The starting design is a 76-residue minibinder whose two helices lie against a largely helical face of its target, an HTH arsR-type domain-containing protein from Bosea.

Target sequence: MSIADQAAGHAGRNALVFAALGDPTRLGIIMRLGARGPLSTMSLTSATQLSRQAIAKHLRALEDADLVHGKRGGRDKVWELRTERLEDVGAYLAQISAQWDRALGRLRDFVELERP

Starting design: GDDDDDDDDDDDEDSVKKLLKSILKKALSGSFKLLDYLKRKISRMDKKSPHGRIAAKELEALEKDMKPPRSVLKLL

Backbone model:
């Protein structure tokens, strides 16, 4: 079992957040929703060179991470940012960074150990 | 005039970006710094030795685990 597996096991639910945010298109969607408020799938698509299907897939990944919420309004789905989730990300990062610091410290000790 | 607004500070457009960058840097900059130190140190180790191979394997596992938030920070 690797040091990385130990850190990842606790953070399975929160790992969706960073996977969702680790894409320039999805970050762009998040920033646009933060700046402009709720926007339709069509409006978000028109701001890119991507297909509607590709944007919808990105939005579903963000929704799975609970970063956005989509509401169907007739023919248009309208999306808004879940800003309270960003505070949750901060709390999670404080926790996981402590775990990583301990693992990195153990690796440093191992590397700096001089064996007879 | 006396009305010295700092027009350089356009927070409303970048507030989500600024928040995410602040959160990631505050929580993880030390962790990334130590990771990068270890990466340099391990890169100089004899990979033919068991000690060097174990160190490289453990570094790779940590680097993989830390990659998602690091990638986010790089995009911001």
């Amino acid at each position: 079992m690797s040091i990385a597996d130990q850190a990842a096991g606790h953070a399975g639910r929160n790992a969706l957040v960073f996977a969702a945010l680790g894409d320039p298109t999805r970050l762009g969607i998040i920033m646009r929703l933060g700046a402009r408020g709720p926007l339709s799938t069509m409006s978000l698509t028109s701001a890119t060179q991507l297909s509607r299907q590709a944007i919808a897939k990105h939005l579903r990944a963000l929704e799975d991470a609970d970063l956005v919420h989509g509401k169907r309004g007739g023919r248009d789905k309208v999306w808004e940012l879940r800003t309270e989730r960003l505070e949750d990300v901060g709390a999670y990062l404080a926790q996981i960074s402590a775990q990583w610091d301990r693992a990195l410290g153990r690796l440093r000790d191992f590397v700096e150990l001089e064996r007879p | 005039g006396d009305d010295d607004d700092d027009d350089d500070d356009d927070d409303d457009e970048d507030s989500v970006k600024k928040l995410l960058k602040s959160i990631l840097k505050k929580a993880l900059s030390g962790s990334f710094k130590l990771l990068d130190y270890l990466k340099r140190k391990i890169s100089r180790m004899d990979k033919k030795s068991p000690h060097g191979r174990i160190a490289a394997k453990e570094l790779e596992a940590l680097e993989k685990d830390m990659k998602p938030p690091r990638s986010v920070l790089k995009l911001l």

The binder's first helix runs from target Met31 and Leu86 past Leu93 and Ser97 to Leu104 and Val111. Its second helix returns past target Phe110, Leu107 and Trp100, ending near Phe18 and Leu27. Most of these contacts are nonpolar, with scattered hydrogen bonds. All structures and binding changes described here come from computational prediction rather than measurement. Each variant is made from the running best, initially the starting design, and compared with it.

## Variant 1

When L28Q + A55L + L62V is introduced, the complex is predicted to be much weaker. The variant cannot be placed reliably, so its contacts are unknown. In the starting design, binder Leu28 lies against target Leu93, Ser97 and Trp100, binder Ala55 against Phe110, and binder Leu62 against Ala103 and Leu104. A polar glutamine, a bulkier leucine or a shorter valine could each disturb this close packing.

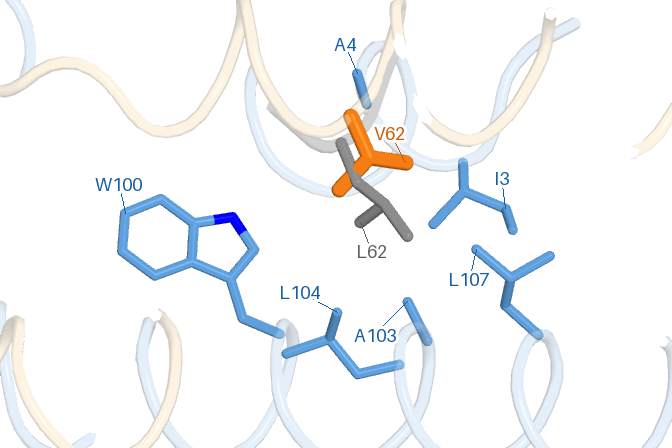
L62V, laid onto the earlier design's pose near target Trp100, Ala103, Leu104 and Leu107, with the old side chain gray, the new one orange and target residues blue. These views use one predicted model apiece and draw its polar contacts as dashes; the text goes by what most predictions agree on, which may be fewer bonds.

## Variant 2

The sequence containing L20M + H51Q + D65Y is predicted to bind much more loosely. Binder Met20 makes fuller contact with target Leu21 and Leu27, and binder Tyr65 stays against Trp100. Binder Gln51 keeps the histidine's hydrogen bond to the target Phe110 backbone and adds one to that of Val111. Binder Leu19 loses target Leu86, but otherwise the contacts offer little explanation for the decline.

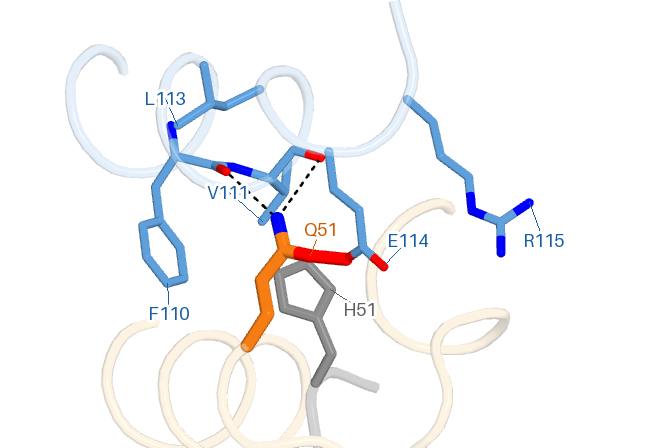
H51Q near target Phe110, Val111 and Glu114.

## Variant 3

Applied to this binder, K39I is predicted to be roughly neutral for binding. Neither lysine nor isoleucine at this position in the first helix touches the target consistently, so the added hydrophobic surface probably has nothing to cover. Binder Glu13 picks up a contact with target Met31, and the starting design remains the running best.

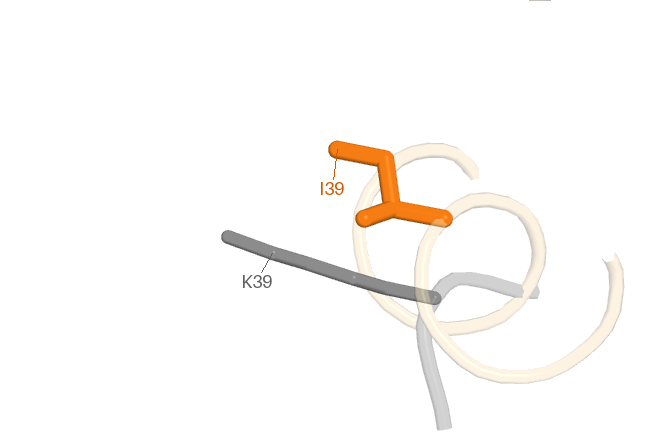
K39I, with no target residue close enough to be drawn.

## Variant 4

Following L76W, the target is expected to be bound far worse than by the running best. The binder's last residue touches target Leu27 as either leucine or tryptophan. Elsewhere, binder Asp65 loses target Trp100, while binder Ile23 and Ser31 gain contacts with Gly90 and Ser97. These distant shifts suggest that accommodating the large indole disturbs how the helices sit.

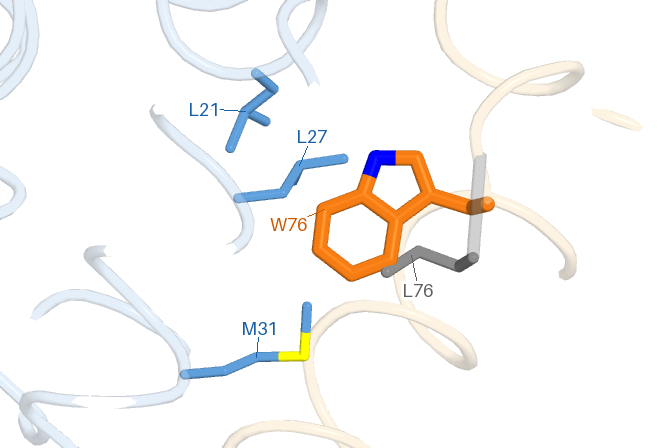
L76W near target Leu21, Leu27 and Met31.

## Variant 5

When S71R is introduced, the modelled complex is tighter. Serine at this position, late in the second helix, makes no lasting contact. Arginine reaches target Gly22, rests against it and hydrogen-bonds to its backbone. Glycine leaves the main chain of this target loop accessible, which plausibly suits a long hydrogen-bond donor. S71R is carried forward as the running best.

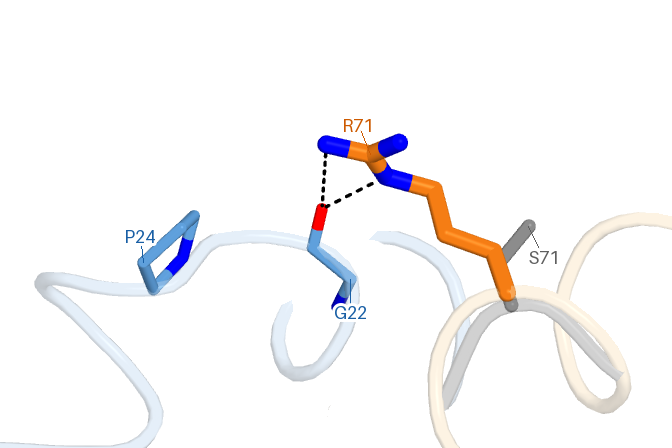
S71R near target Gly22 and Pro24.

## Variant 6

The sequence containing P69H is predicted to bind more loosely. Like the proline, binder His69 contacts target Phe18 and Trp100, and it adds a hydrogen bond to Tyr92. Binder Asp65 also gains a hydrogen bond to target Trp100. These gains do not explain the result; proline's compact, rigid ring may fit the aromatic patch or shape the binder's backbone better.

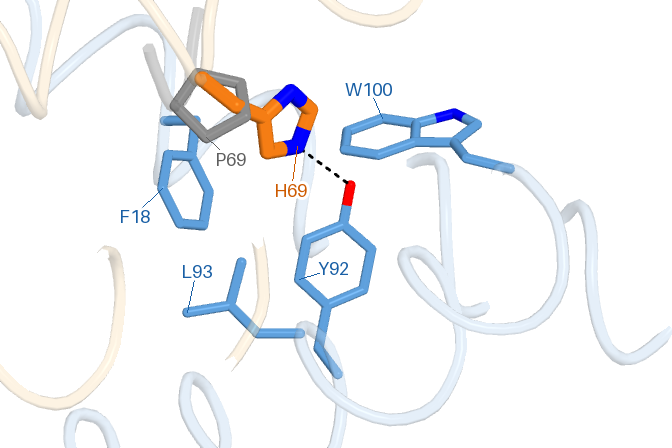
P69H near target Phe18, Tyr92 and Trp100.

## Variant 7

Applied to this binder, L24Y + L59I + L62F is predicted to be detrimental. Binder Tyr24 retains target Phe18 and Leu93, and binder Ile59 retains Leu107. Binder Phe62 extends beyond Ala103 and Leu104 to touch target Trp100 and Leu107. However, binder Ala55 and Asp65 lose target Phe110 and Trp100, respectively. Added bulk may lift the second helix, although no single change can be blamed.

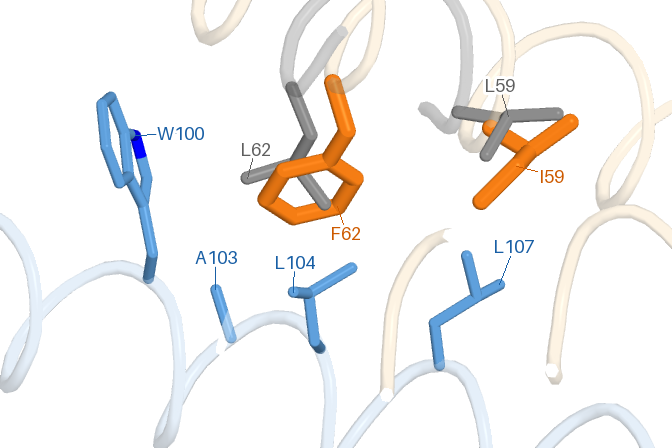
L62F and L59I near target Trp100, Ala103, Leu104 and Leu107.

## Variant 8

Following A27Y + S31N + H51K, the target is expected to be bound better than by the running best. Binder Tyr27 keeps the alanine's contact with target Leu93 and its backbone hydrogen bond to Ser97, and also covers Gly90 and Ala94, whose small size leaves room for a ring. Binder Asn31 trades the serine's hydrogen bond to target Asp101 for bonds to the side chain and backbone of Ser97.

Binder Lys51 keeps the hydrogen bond to the target Phe110 backbone, touches Val111 and forms a salt bridge with Glu114. Any of these changes could contribute, and all three join S71R in the new running best.

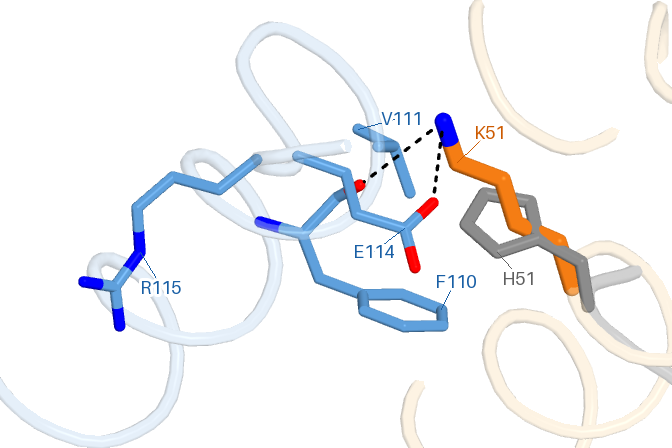
H51K near target Phe110, Val111 and Glu114.

## Variant 9

When P69H is introduced into this updated design, the predicted complex is weaker. Histidine again retains target Phe18 and Trp100 and hydrogen-bonds to Tyr92, while binder Asn31 and Asp65 gain interactions with Trp100. The same result in two backgrounds suggests a local preference for proline that an extra hydrogen bond does not outweigh.

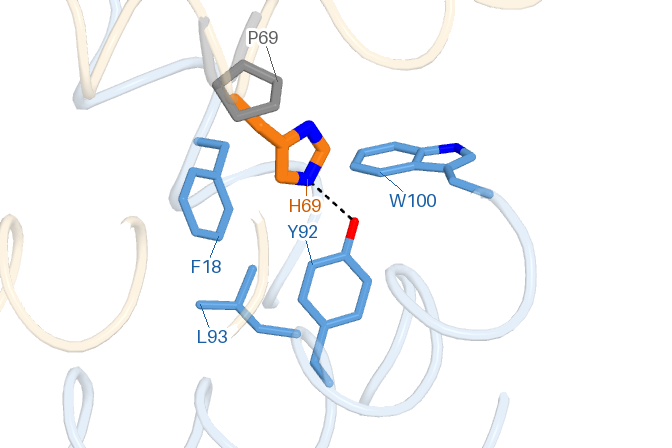
P69H in the updated design, near target Phe18, Tyr92 and Trp100.

## Variant 10

The sequence containing V16F + I23F + M66I is predicted to bind much more loosely. Where valine only grazed the target, binder Phe16 meets Ile30, Met31 and Leu86. Binder Phe23 adds target Gly90, and binder Ile66 keeps Trp100 but gives up Leu104. Despite gains elsewhere, binder Leu19, Tyr27 and Leu28 lose target Leu86, Gly90 and Leu93, respectively, suggesting that the new rings displace the first helix.

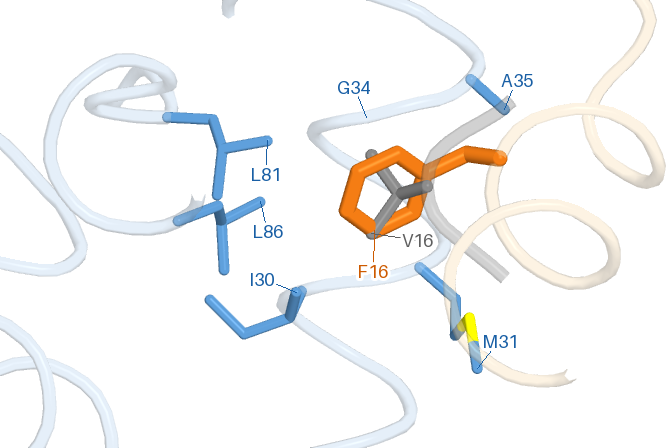
V16F near target Ile30, Met31 and Leu86.

## Variant 11

Applied to this binder, L20Y + L24I + N31K is predicted to be strongly detrimental. Binder Tyr20 engages target Leu21, Leu86 and Val89 where leucine made only glancing contact, but binder Ile24 loses Leu93. Binder Lys31 forms a salt bridge with target Asp101 and gives up the bond to the Ser97 backbone. Binder Tyr27, Leu28 and Leu38 each lose a contact too, so the new charge pair apparently cannot offset the disturbed packing.

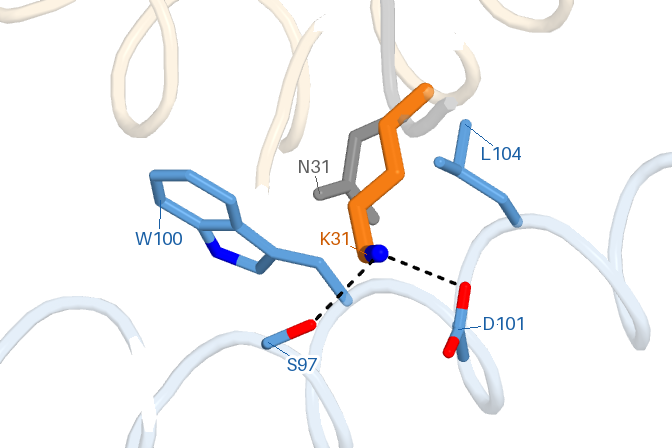
N31K near target Ser97, Trp100, Asp101 and Leu104.

## Variant 12

Following L24A + L35Q + K51E, the target is expected to be bound far worse than by the running best. Binder Ala24 is too short to reach target Phe18 and Leu93, and polar Gln35 only brushes target Leu104. Binder Glu51 loses the backbone hydrogen bond to target Phe110 and replaces the salt bridge with a like charge beside Glu114. Each is a plausible cost, but their shares cannot be separated.

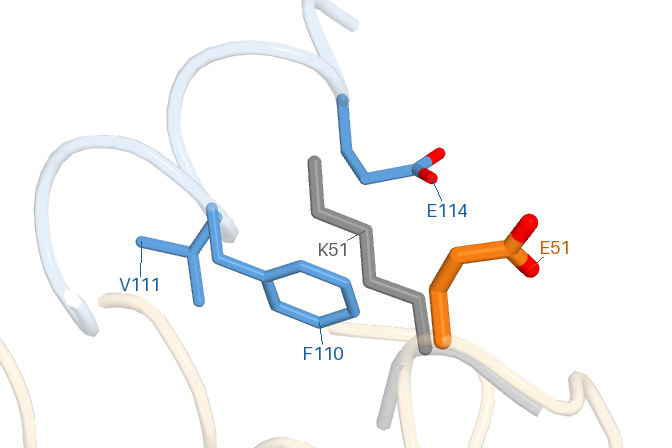
K51E near target Phe110, Val111 and Glu114.

## Variant 13

When N31Q + L38V + P69G is introduced, the modelled complex is much weaker. Binder Gln31 preserves the hydrogen bonds to target Ser97, but its packing moves toward Asp101 and Leu104. The shorter binder Val38 loses target Leu104, while binder Gly69 loses Trp100 and scarcely reaches Phe18. Reduced nonpolar coverage is a likely cause, and glycine may also loosen the second helix.

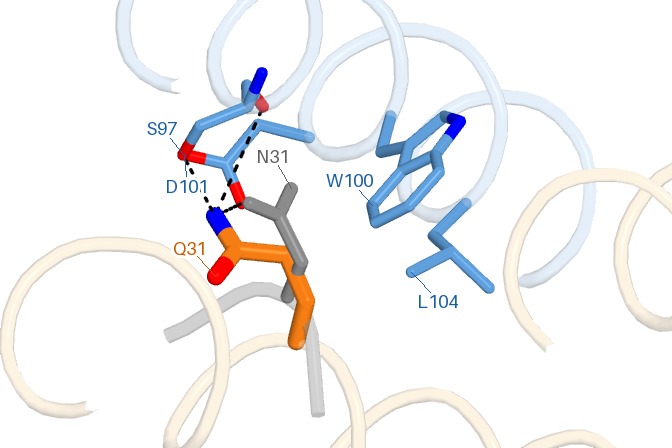
N31Q near target Ser97, Trp100, Asp101 and Leu104.

## Variant 14

The sequence containing Y27V is predicted to bind more loosely. Valine retains target Leu93 and the backbone hydrogen bond to Ser97 but leaves Gly90 and Ala94 uncovered. A new contact between binder Asp12 and target Ala35 does not compensate. Made alone, this change supports the inference that the tyrosine ring usefully fills the shallow surface here.

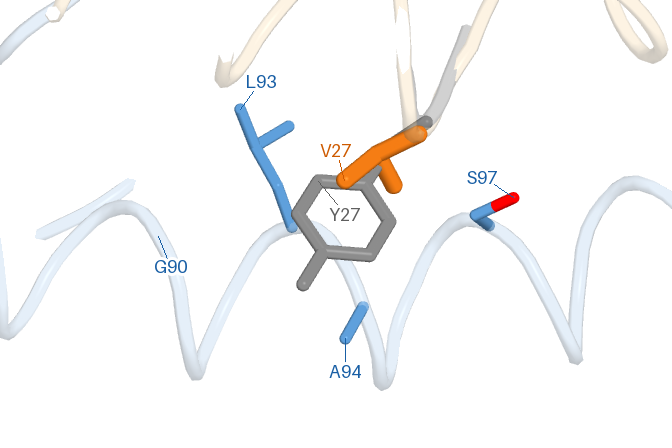
Y27V near target Gly90, Leu93, Ala94 and Ser97.

## Variant 15

Applied to this binder on its own, V16F is predicted to be strongly detrimental. As in variant 10, the ring contacts target Ile30, Met31 and Leu86, while binder Leu19 loses Leu86. This change is therefore sufficient for a large predicted loss, perhaps because phenylalanine crowds a space that accommodates valine.

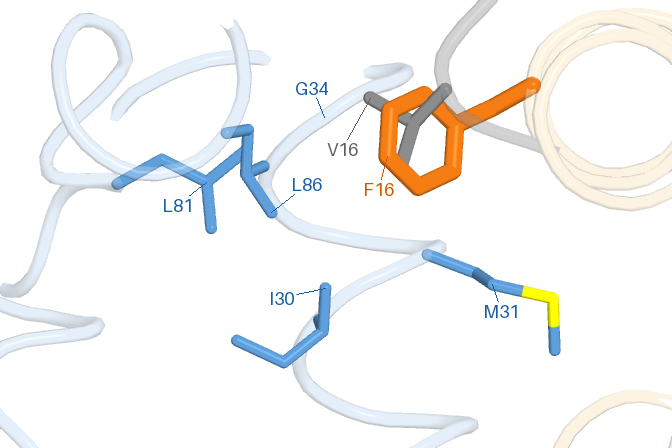
V16F near target Ile30, Met31, Leu81 and Leu86.

## Variant 16

Following D14E, the target is expected to be bound about as well as by the running best. Binder Asp14, in the loop before the first helix, touches target Met31, whereas glutamate keeps the charge but finds no regular partner. This peripheral contact appears to matter little, and the change is not carried forward.

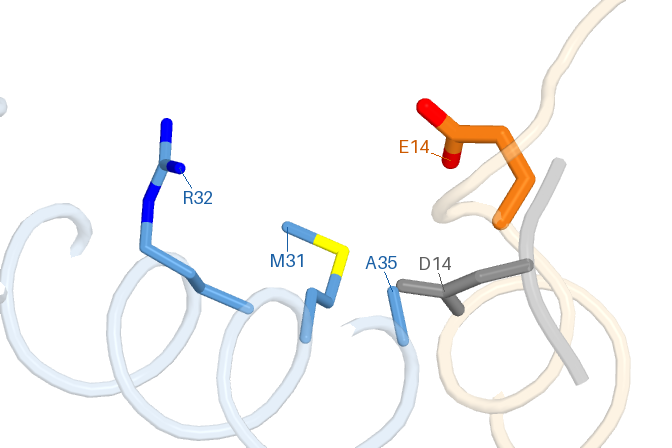
D14E near target Met31, Arg32 and Ala35.

## Variant 17

When P69F is introduced, the predicted complex is weaker. Phenylalanine keeps target Phe18 and Trp100 and adds Tyr92 and Leu93. Since this nonpolar ring falls short as histidine does, polarity alone is unlikely to be the problem. Proline's size or backbone geometry probably matters more than the extent of contact.

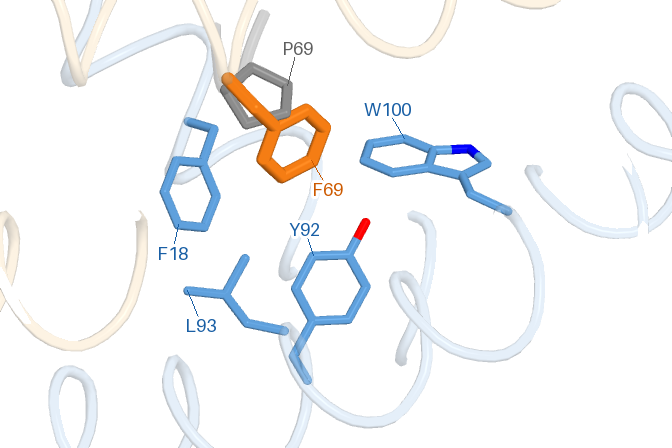
P69F near target Phe18, Tyr92, Leu93 and Trp100.

## Variant 18

The sequence containing N31M + L35F + D65N is predicted to bind more loosely. Binder Met31 lies against target Trp100 and Leu104 but cannot reproduce the asparagine's hydrogen bonds to Ser97. Binder Phe35 and Asn65 keep target Leu104 and Trp100, respectively. Binder Tyr27 loses target Gly90 and its own bond to Ser97, and binder Leu19 loses Leu86. The weakened network around Ser97 may explain the decline, though no change is isolated.

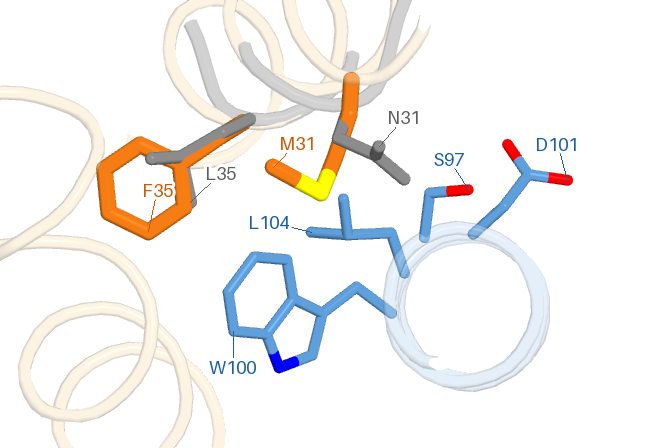
N31M and L35F near target Ser97, Trp100, Asp101 and Leu104.

## What the target asks of a binder

The overall best is variant 8, which carries A27Y + S31N + H51K + S71R. Its interface is modelled with confidence, and it is predicted to bind better than the starting design.

Final design: GDDDDDDDDDDDEDSVKKLLKSILKKYLSGNFKLLDYLKRKISRMDKKSPKGRIAAKELEALEKDMKPPRRVLKLL

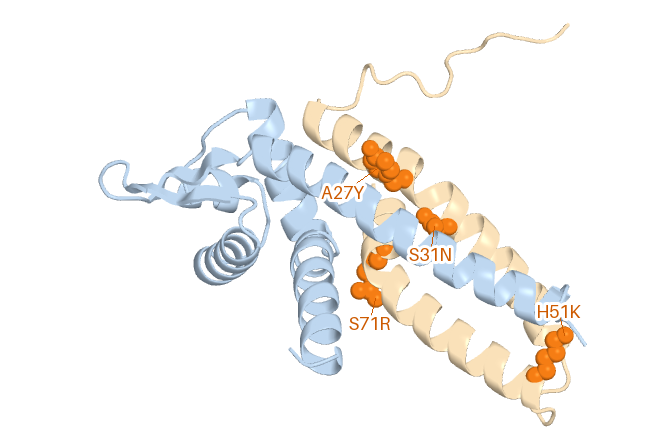
The whole final complex, with the target pale blue, the binder pale orange and the side chains that differ from the start as orange spheres.

The predictions favor a closely fitted nonpolar core. Binder leucines 24, 28, 35, 38, 59 and 62, together with Met66, cover target Phe18, Leu93, Trp100, Leu104 and Leu107, and binder Ala55 sits against Phe110. Changes to this core came only in combinations, so the evidence supports keeping it as a whole.

Around the core, the predictions favor a broad ring at binder position 27 over target Gly90 and Ala94, proline at 69 against Phe18 and Trp100, and arginine at 71 reaching the Gly22 backbone. With less certainty, since neither was tested alone, they favor a short amide at 31 for target Ser97 and a positive side chain at 51 for the Phe110 backbone and Glu114. Binder positions 14 and 39 tolerate the changes tried.

The predictions disfavor large aromatic residues at binder positions 16, 69 and 76 and, more tentatively, shortened or polar core residues and a negative charge beside target Glu114. A larger side chain appears most useful where it reaches unoccupied target surface without displacing its neighbors.